The target was DNA polymerase III subunit chi from unclassified Gammaproteobacteria.

Target sequence: MTRVDFYVLPEGAAPMRFACDMAARILADQLNVHIHADSRADAVALDGMLWTFRDISFLPHALADDRTPDPAPIIIGWLGQAPTTDAVLINLSHELPDFAGGFRRVIEPVAASPEARAESRERYRQYRELGWELSSQQMDQDQGHANL

Starting minibinder sequence: SEERERKYRELRRLALEMFRLGVSSKDKRAAFAEGRRAFRRNGSYSVEDLQKLIEKAKEVIEEVKRARQ

Structure prediction before any mutation:
Amino acid sequence: MTRVDFYVLPEGAAPMRFACDMAARILADQLNVHIHADSRADAVALDGMLWTFRDISFLPHALADDRTPDPAPIIIGWLGQAPTTDAVLINLSHELPDFAGGFRRVIEPVAASPEARAESRERYRQYRELGWELSSQQMDQDQGHANL
Amino acid sequence: SEERERKYRELRRLALEMFRLGVSSKDKRAAFAEGRRAFRRNGSYSVEDLQKLIEKAKEVIEEVKRARQ
């Protein structure tokens, strides 16, 4: 059963930065992470951010089209497919990918704009119709979940 | 730039190797403290900074491998 956790971000907080912080936390719990972006350009931007968002912490990550011999525990994708897994999906795209049901947990960051909030409410309704578990929380900090 | 991309590709390989060797977050924070200070000062990593990070990462990996013999 897939669980979807919505994180409503405060004004000024960037969903990509939140995704980096959350990916670091999830990896510290020894779970793999797939971050889904709208496009390759967004995935490349996120890849760069993972190197610099907390100074360099050497979080092992790769783009979905990387041809490394071993899979990285953090994968950034933008395609309509991902390897089947029971790990965590962080959705930074405007839509939920068809493969989302293969993940135990889906994280939905919600930017602090009326438009983003309206989109998230529609996706919330869609997930409810799928019978998935849902939660939502308002984030109080500009830095999201970062451990300082 | 192509040189920066090459450095990041190498860092990605080394990051994955440190992960597979089980290098803890605490040990990485200690080993790379100087790199973190450089980033905070300048807002970015220069090519020279990236090369120093690569060299430090290789040192960490070799120390772990030697300790396991």
């Amino acid at each position: 059963m897939t669980r979807v956790d919505f994180y409503v971000l405060p004004e000024g907080a960037a969903p990509m930065r939140f995704a980096c912080d959350m990916a670091a936390r999830i990896l510290a719990d020894q779970l793999n992470v797939h971050i889904h972006a709208d496009s390759r350009a967004d995935a490349v931007a996120l890849d760069g951010m993972l190197w610099t968002f907390r100074d360099i912490s050497f979080l092992p990550h790769a783009l979905a089209d990387d041809r490394t011999p071993d899979p990285a525990p953090i994968i950034i994708g933008w395609l309509g497919q991902a390897p089947t897994t029971d790990a965590v999906l962080i959705n930074l795209s405007h839509e939920l990918p068809d493969f989302a049901g293969g993940f135990r947990r889906v994280i939905e960051p919600v930017a602090a704009s009326p438009e983003a909030r309206a989109e998230s409410r529609e996706r919330y309704r869609q997930y409810r119709e799928l019978g998935w578990e849902l939660s939502s929380q308002q984030m109080d900090q500009d830095q999201g979940h970062a451990n300082l | 730039s192509e040189e920066r991309e090459r450095k990041y590709r190498e860092l990605r390989r080394l990051a994955l190797e440190m992960f597979r060797l089980g290098v803890s977050s605490k040990d990485k924070r200690a080993a790379f403290a100087e790199g973190r200070r450089a980033f905070r000062r300048n807002g970015s990593y220069s090519v020279e900074d990236l090369q120093k990070l690569i060299e430090k990462a290789k040192e960490v990996i070799e120390e772990v491998k030697r300790a396991r013999q």

All structures and binding effects described here were computational predictions, not experimental measurements.

The first design changed the binder's phenylalanine 19 to leucine and arginine 40 to valine, and its predicted affinity was lower than that of the starting design, which remained the parent. Phe19 had rested against the target's Leu27, Pro60 and Pro73, and Arg40 had formed a salt bridge with target Asp55. The variant could not be placed reliably, so the loss of the ring could not be separated from the loss of the charge.

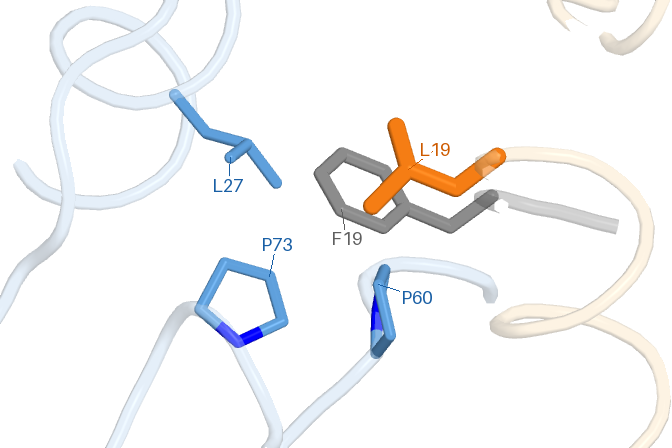
Phenylalanine 19 to leucine is shown near Leu27, Pro60 and Pro73, with the old side chain gray, the new one orange and target residues blue. Throughout, dashed lines are the polar contacts of just the one model drawn; the description keeps to bonds found in a majority of the models.

Mutating leucine 16 to isoleucine and phenylalanine 19 to histidine was predicted to boost binding greatly, and this design became the parent. Ile16 kept leucine's contacts with target Asp70 and Ala72 and also reached Pro60 and Thr68, while His19 met the same residues as phenylalanine had. Nearby, binder Arg12 and Arg13 gained contacts with target Asp66 and Pro69, respectively. The first helix may have fitted the target's loop more closely, though neither mutation could be credited alone.

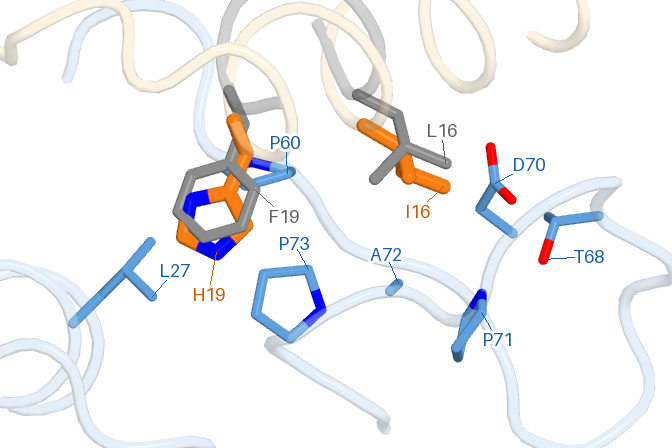
Leucine 16 to isoleucine and phenylalanine 19 to histidine are shown with target Leu27, Pro60, Thr68, Asp70, Ala72 and Pro73.

A design combining arginine 12 to glutamate with tyrosine 45 to tryptophan scored far below the parent. Arg12 had formed salt bridges with target Asp47 and Asp66 and a hydrogen bond to the backbone of His61. Glutamate lost these and put a negative charge beside both aspartates. In the binder's loop, Trp45 lay against target Trp51 and Ile56, whereas tyrosine had touched Thr52. Charge repulsion was the likelier cause, although it was not tested separately.

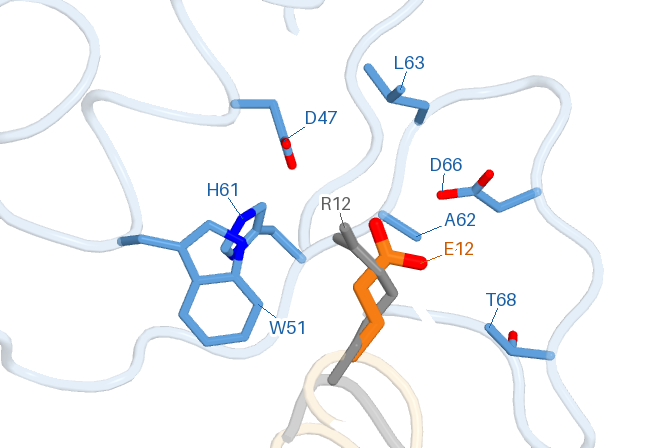
Arginine 12 to glutamate is shown with target Asp47, Trp51, His61, Ala62 and Asp66.

With alanine 15 changed to isoleucine, the design came out ahead in the prediction and replaced the parent. Alanine, on the first helix, had reached only the target's Phe58, whereas isoleucine also contacted Trp51 and Pro60. The larger side chain probably filled hydrophobic space that a methyl group had left open. On the second helix, binder Arg36 and Phe39 both gained contact with target Ile56.

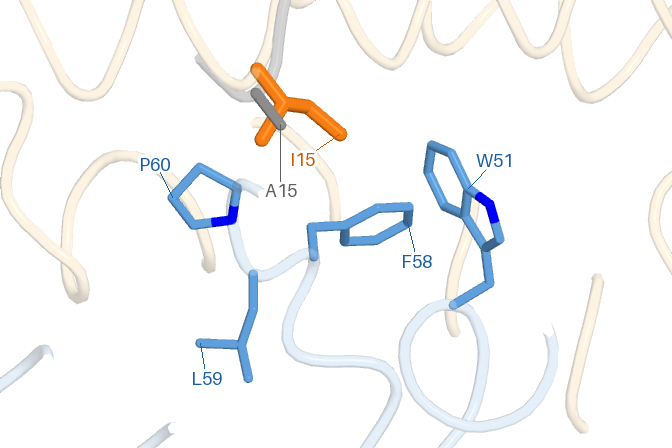
Alanine 15 to isoleucine is shown among target Trp51, Phe58, Leu59 and Pro60.

Changing phenylalanine 39 to leucine left predicted affinity about the same, and the parent was kept. Leucine still touched target Thr52 but no longer reached Ile56, while binder Tyr45 picked up a contact with Thr52. An aromatic ring appeared dispensable at this position.

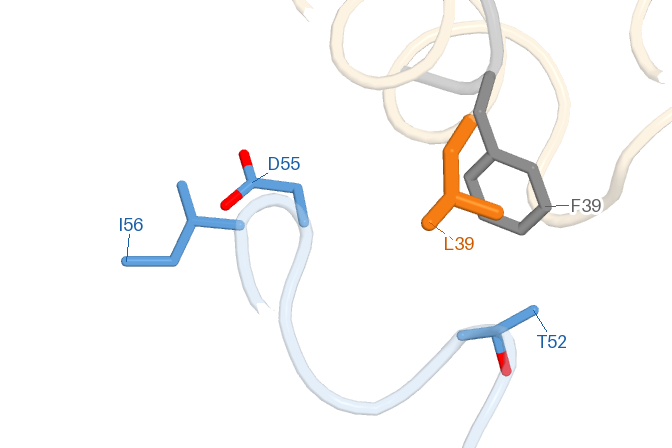
Phenylalanine 39 to leucine is shown beside target Thr52, Asp55 and Ile56.

The predicted effect of arginine 29 to lysine together with arginine 36 to phenylalanine was roughly neutral, so neither was retained. Lys29 touched target Ile56, where arginine had made no lasting contact, and Phe36 lay against Asp55 and Ile56 instead of Ile56 and Phe58. Binder Lys28 gained a hydrogen bond to the backbone of target Ser57, but Phe39 lost Ile56 and Arg40 lost its salt bridge. These gains and losses along the second helix may have offset one another.

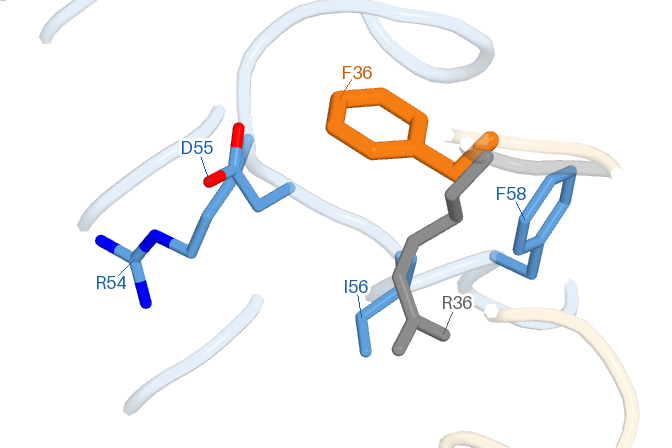
Arginine 36 to phenylalanine is shown with target Arg54, Asp55, Ile56 and Phe58.

Pairing arginine 29 to lysine with phenylalanine 39 to leucine gave a design that scored level with the parent and was set aside. Lys29 only grazed the target's Ile56, and Leu39 again kept Thr52 while giving up Ile56. Both positions seemed to tolerate conservative replacements.

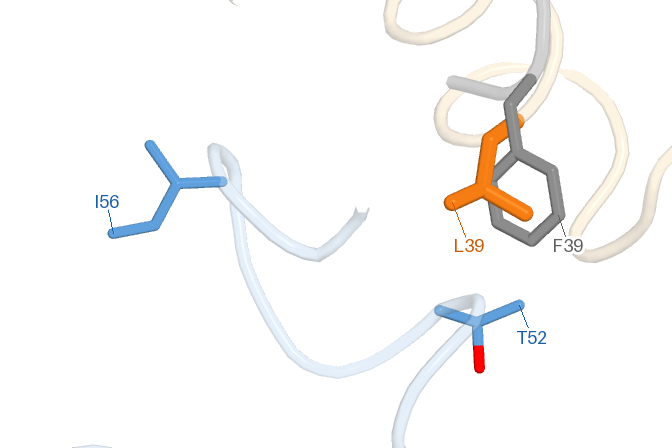
Phenylalanine 39 to leucine is shown next to target Thr52 and Ile56.

Mutating arginine 12 to lysine was predicted to diminish binding, and arginine was kept. Lysine preserved the salt bridges to target Asp47 and Asp66 and the packing against Trp51, His61 and Ala62, but lost the hydrogen bond to the His61 backbone. Positive charge alone therefore seemed insufficient. Arginine's broad guanidinium group can donate hydrogen bonds in several directions, which probably let it serve the acids and the backbone together.

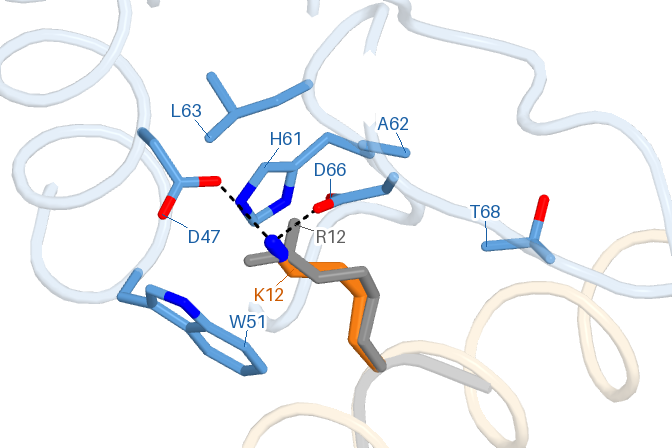
Arginine 12 to lysine is shown with target Asp47, Trp51, His61, Ala62 and Asp66.

When isoleucine 16 was returned to leucine and histidine 19 was changed to methionine, predicted affinity was much lower, and the parent stood. No dependable binding arrangement emerged. In the parent, Ile16 had contacted target Pro60, Thr68, Asp70 and Ala72, and His19 had sat against Leu27, Pro60 and Pro73. Because the starting design had been placed on the target with Leu16, suspicion fell more on the flexible methionine, though the pair did not isolate it.

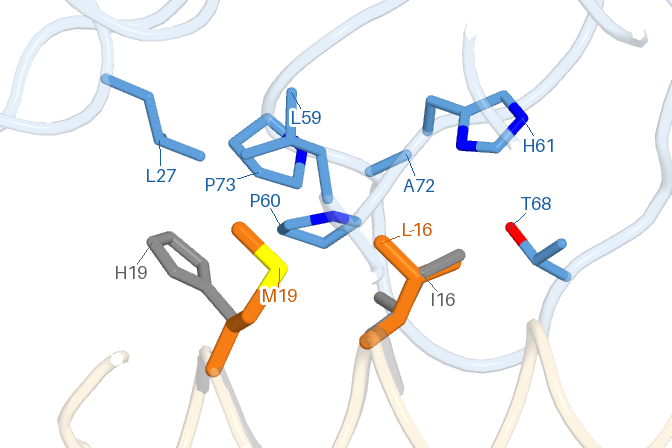
Isoleucine 16 to leucine and histidine 19 to methionine are laid onto the parent's pose, near target Leu27, Pro60, Thr68, Ala72 and Pro73.

A design carrying leucine 11 to asparagine and arginine 40 to alanine came out far behind in the prediction and was dropped. Leu11 had packed against target Trp51, which the polar asparagine scarcely reached, and alanine could not maintain the salt bridge to target Asp55. That bridge had disappeared without a net penalty in the Phe36 design, so poorer hydrophobic cover of Trp51 was the more plausible, though unproven, explanation.

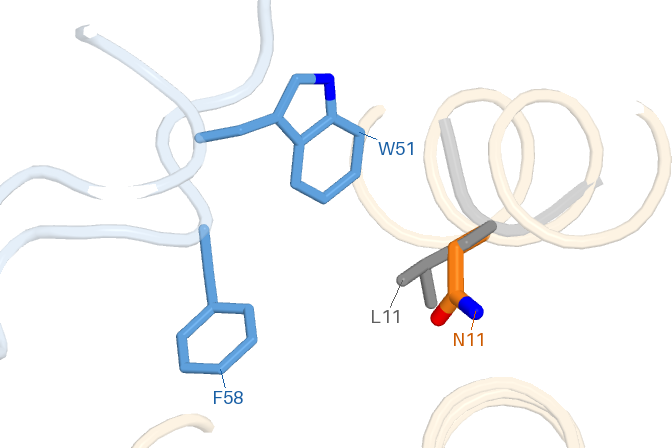
Leucine 11 to asparagine is shown beside target Trp51 and Phe58.

Glutamate 17 to lysine, made with arginine 36 to tryptophan, had little net predicted effect and was not carried forward. Lys17 removed a like-charge pairing with target Asp70 but made only a glancing contact with it. Trp36 behaved much as phenylalanine had, resting on target Asp55 and Ile56 and leaving Phe58. Binder Lys28 again bonded to the target's Ser57 backbone, and Arg40 again lost its salt bridge. Extra aromatic bulk here brought no evident advantage.

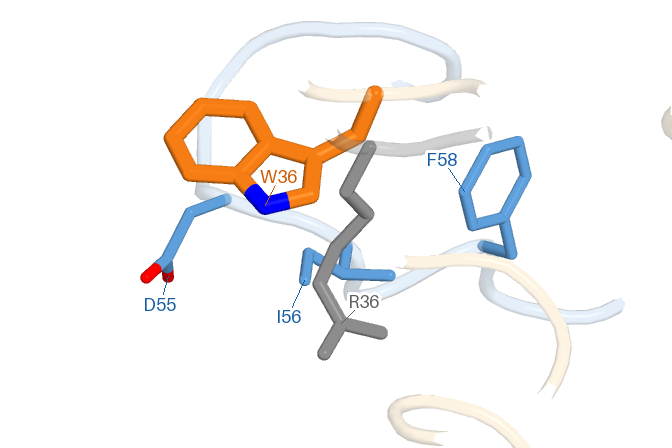
Arginine 36 to tryptophan is shown with target Asp55, Ile56 and Phe58.

The design with arginine 40 changed to lysine scored about even with the parent, which stayed in place. The salt bridge to target Asp55 gave way to a marginal contact. Since this was the only mutation, the result suggested that the bridge contributed little, perhaps because water competes well for exposed charges.

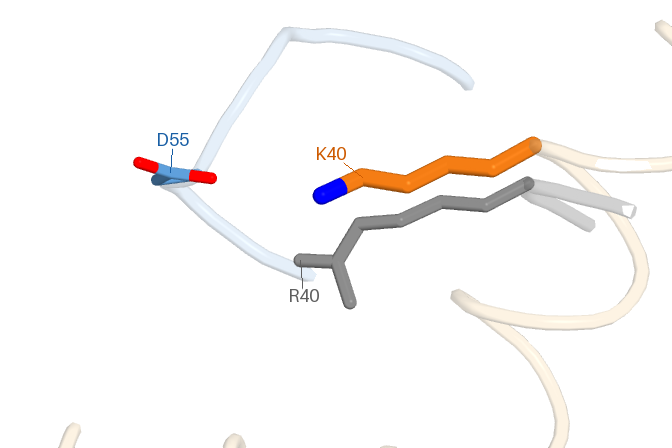
Arginine 40 to lysine is shown near target Asp55.

The predicted effect of histidine 19 to asparagine plus phenylalanine 39 to leucine was strongly negative, and the parent was retained. The variant had no reliable placement on the target. Leu39 had been neutral by itself in this same parent, which pointed to Asn19. Asparagine can mimic some of histidine's hydrogen bonding, but it lacks the flat ring that had lain against target Leu27, Pro60 and Pro73.

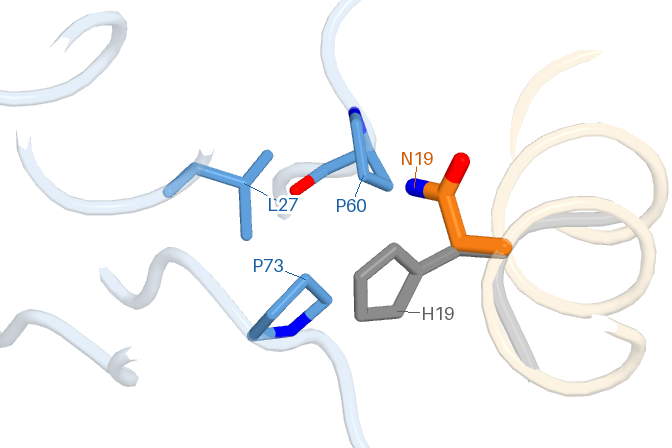
Histidine 19 to asparagine is laid onto the parent's pose, beside target Leu27, Pro60 and Pro73.

Replacing tyrosine 8 with phenylalanine left predicted binding essentially unchanged, so tyrosine stayed. Both rings, near the start of the first helix, packed against target Trp51. The hydroxyl group apparently added little to that contact.

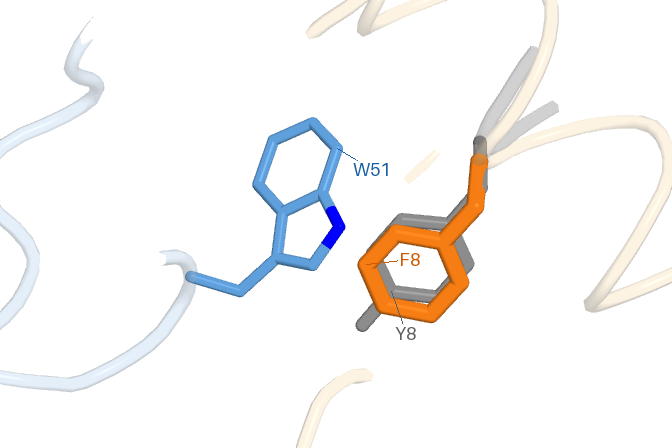
Tyrosine 8 to phenylalanine is shown next to target Trp51.

For arginine 13 to isoleucine combined with tyrosine 45 to tryptophan, predicted affinity was higher, and this design became the parent. Ile13 kept arginine's contact with target Pro69 and added Thr68. Tyr45 had touched only target Phe58 in the outgoing parent, whereas the larger tryptophan spanned Thr52, Ile56 and Phe58. Binder Arg36 also gained a hydrogen bond to the backbone of target Ile56. Either mutation could have supplied the gain, but Trp45's presence here strengthened the suspicion that Glu12 had caused the earlier setback.

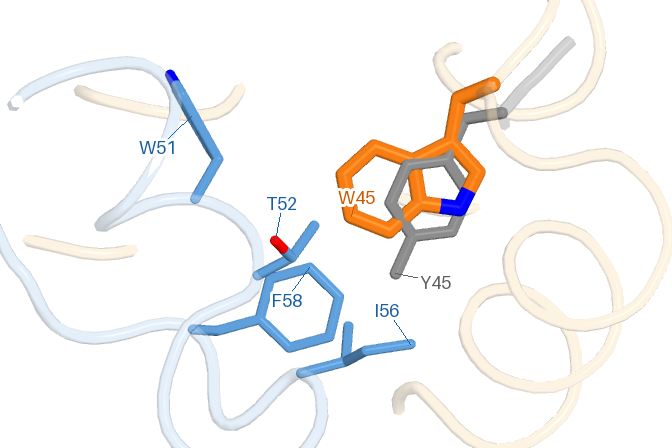
Tyrosine 45 to tryptophan is shown with target Trp51, Thr52, Ile56 and Phe58.

Changing arginine 12 to glutamine put the design behind in the prediction, and it was not kept. Glutamine preserved the hydrogen bond to the target's His61 backbone and the packing against Trp51 and Ala62, but lost both salt bridges. Binder Arg9 paired with target Asp66 instead, apparently without making up the difference. Lysine had kept the charge and glutamine the backbone bond, so the site seemed to need both.

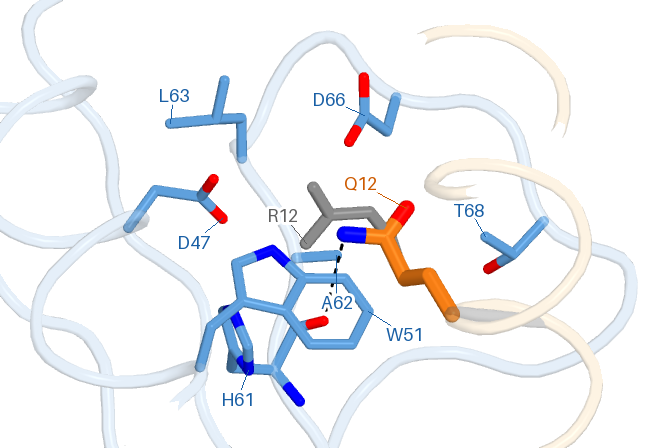
Arginine 12 to glutamine is shown with target Asp47, Trp51, His61, Ala62 and Asp66.

A design mutating arginine 20 to aspartate scored below the parent and was discarded. Arg20, on the first helix, had packed against target Asp70 and formed a salt bridge with it. Aspartate replaced that attraction with a like charge. Binder Glu17 no longer sat close to Asp70, but any relief was apparently too small to compensate.

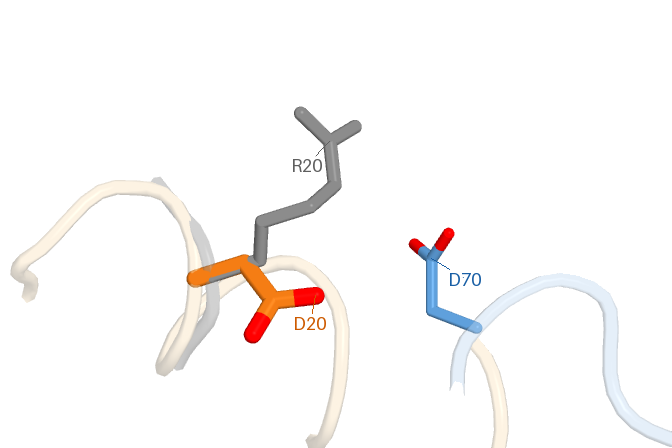
Arginine 20 to aspartate is shown near target Asp70.

The best design overall carried arginine 13 to isoleucine, alanine 15 to isoleucine, leucine 16 to isoleucine, phenylalanine 19 to histidine and tyrosine 45 to tryptophan. Its predicted affinity was far higher than the starting design's, and its interface was modelled with confidence.

Final sequence: SEERERKYRELRILIIEMHRLGVSSKDKRAAFAEGRRAFRRNGSWSVEDLQKLIEKAKEVIEEVKRARQ

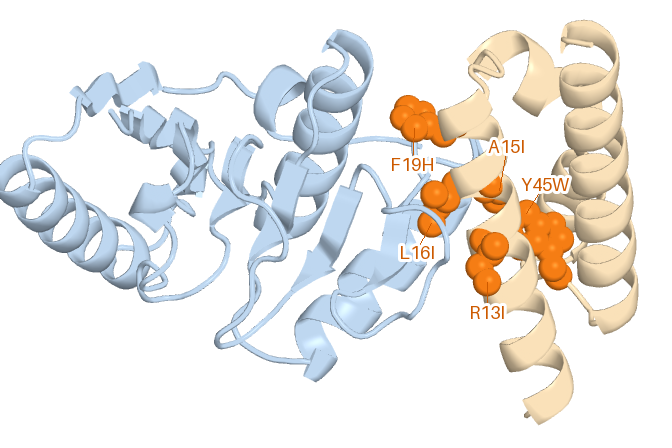
The final complex is shown with the target pale blue, the binder pale orange and the side chains that differ from the start as orange spheres.

The predictions favored a binder whose first helix carried the interface with close hydrophobic packing and well-placed arginines. Binder position 12 did best as arginine, linking target Asp47, Asp66 and the His61 backbone. Position 15 gained from isoleucine against target Trp51, Phe58 and Pro60, the only improvement traced to a single mutation. Position 19 appeared to need a flat ring against target Leu27, Pro60 and Pro73, since every design without one lost its reliable placement. Isoleucines at binder positions 13 and 16 along the target loop around Thr68, and tryptophan at 45 over target Thr52, Ile56 and Phe58, were favored as parts of paired mutations. Target Trp51 was also well served by an aromatic residue at binder position 8 and, probably, leucine at 11.

The binder's second helix was more forgiving, accepting several replacements at positions 29, 36, 39 and 40 without predicted gain. The changes to avoid were acidic residues at binder positions 12 and 20, where they faced target aspartates, lysine or glutamine at 12, loss of the ring at 19 and, less certainly, a small polar residue at 11.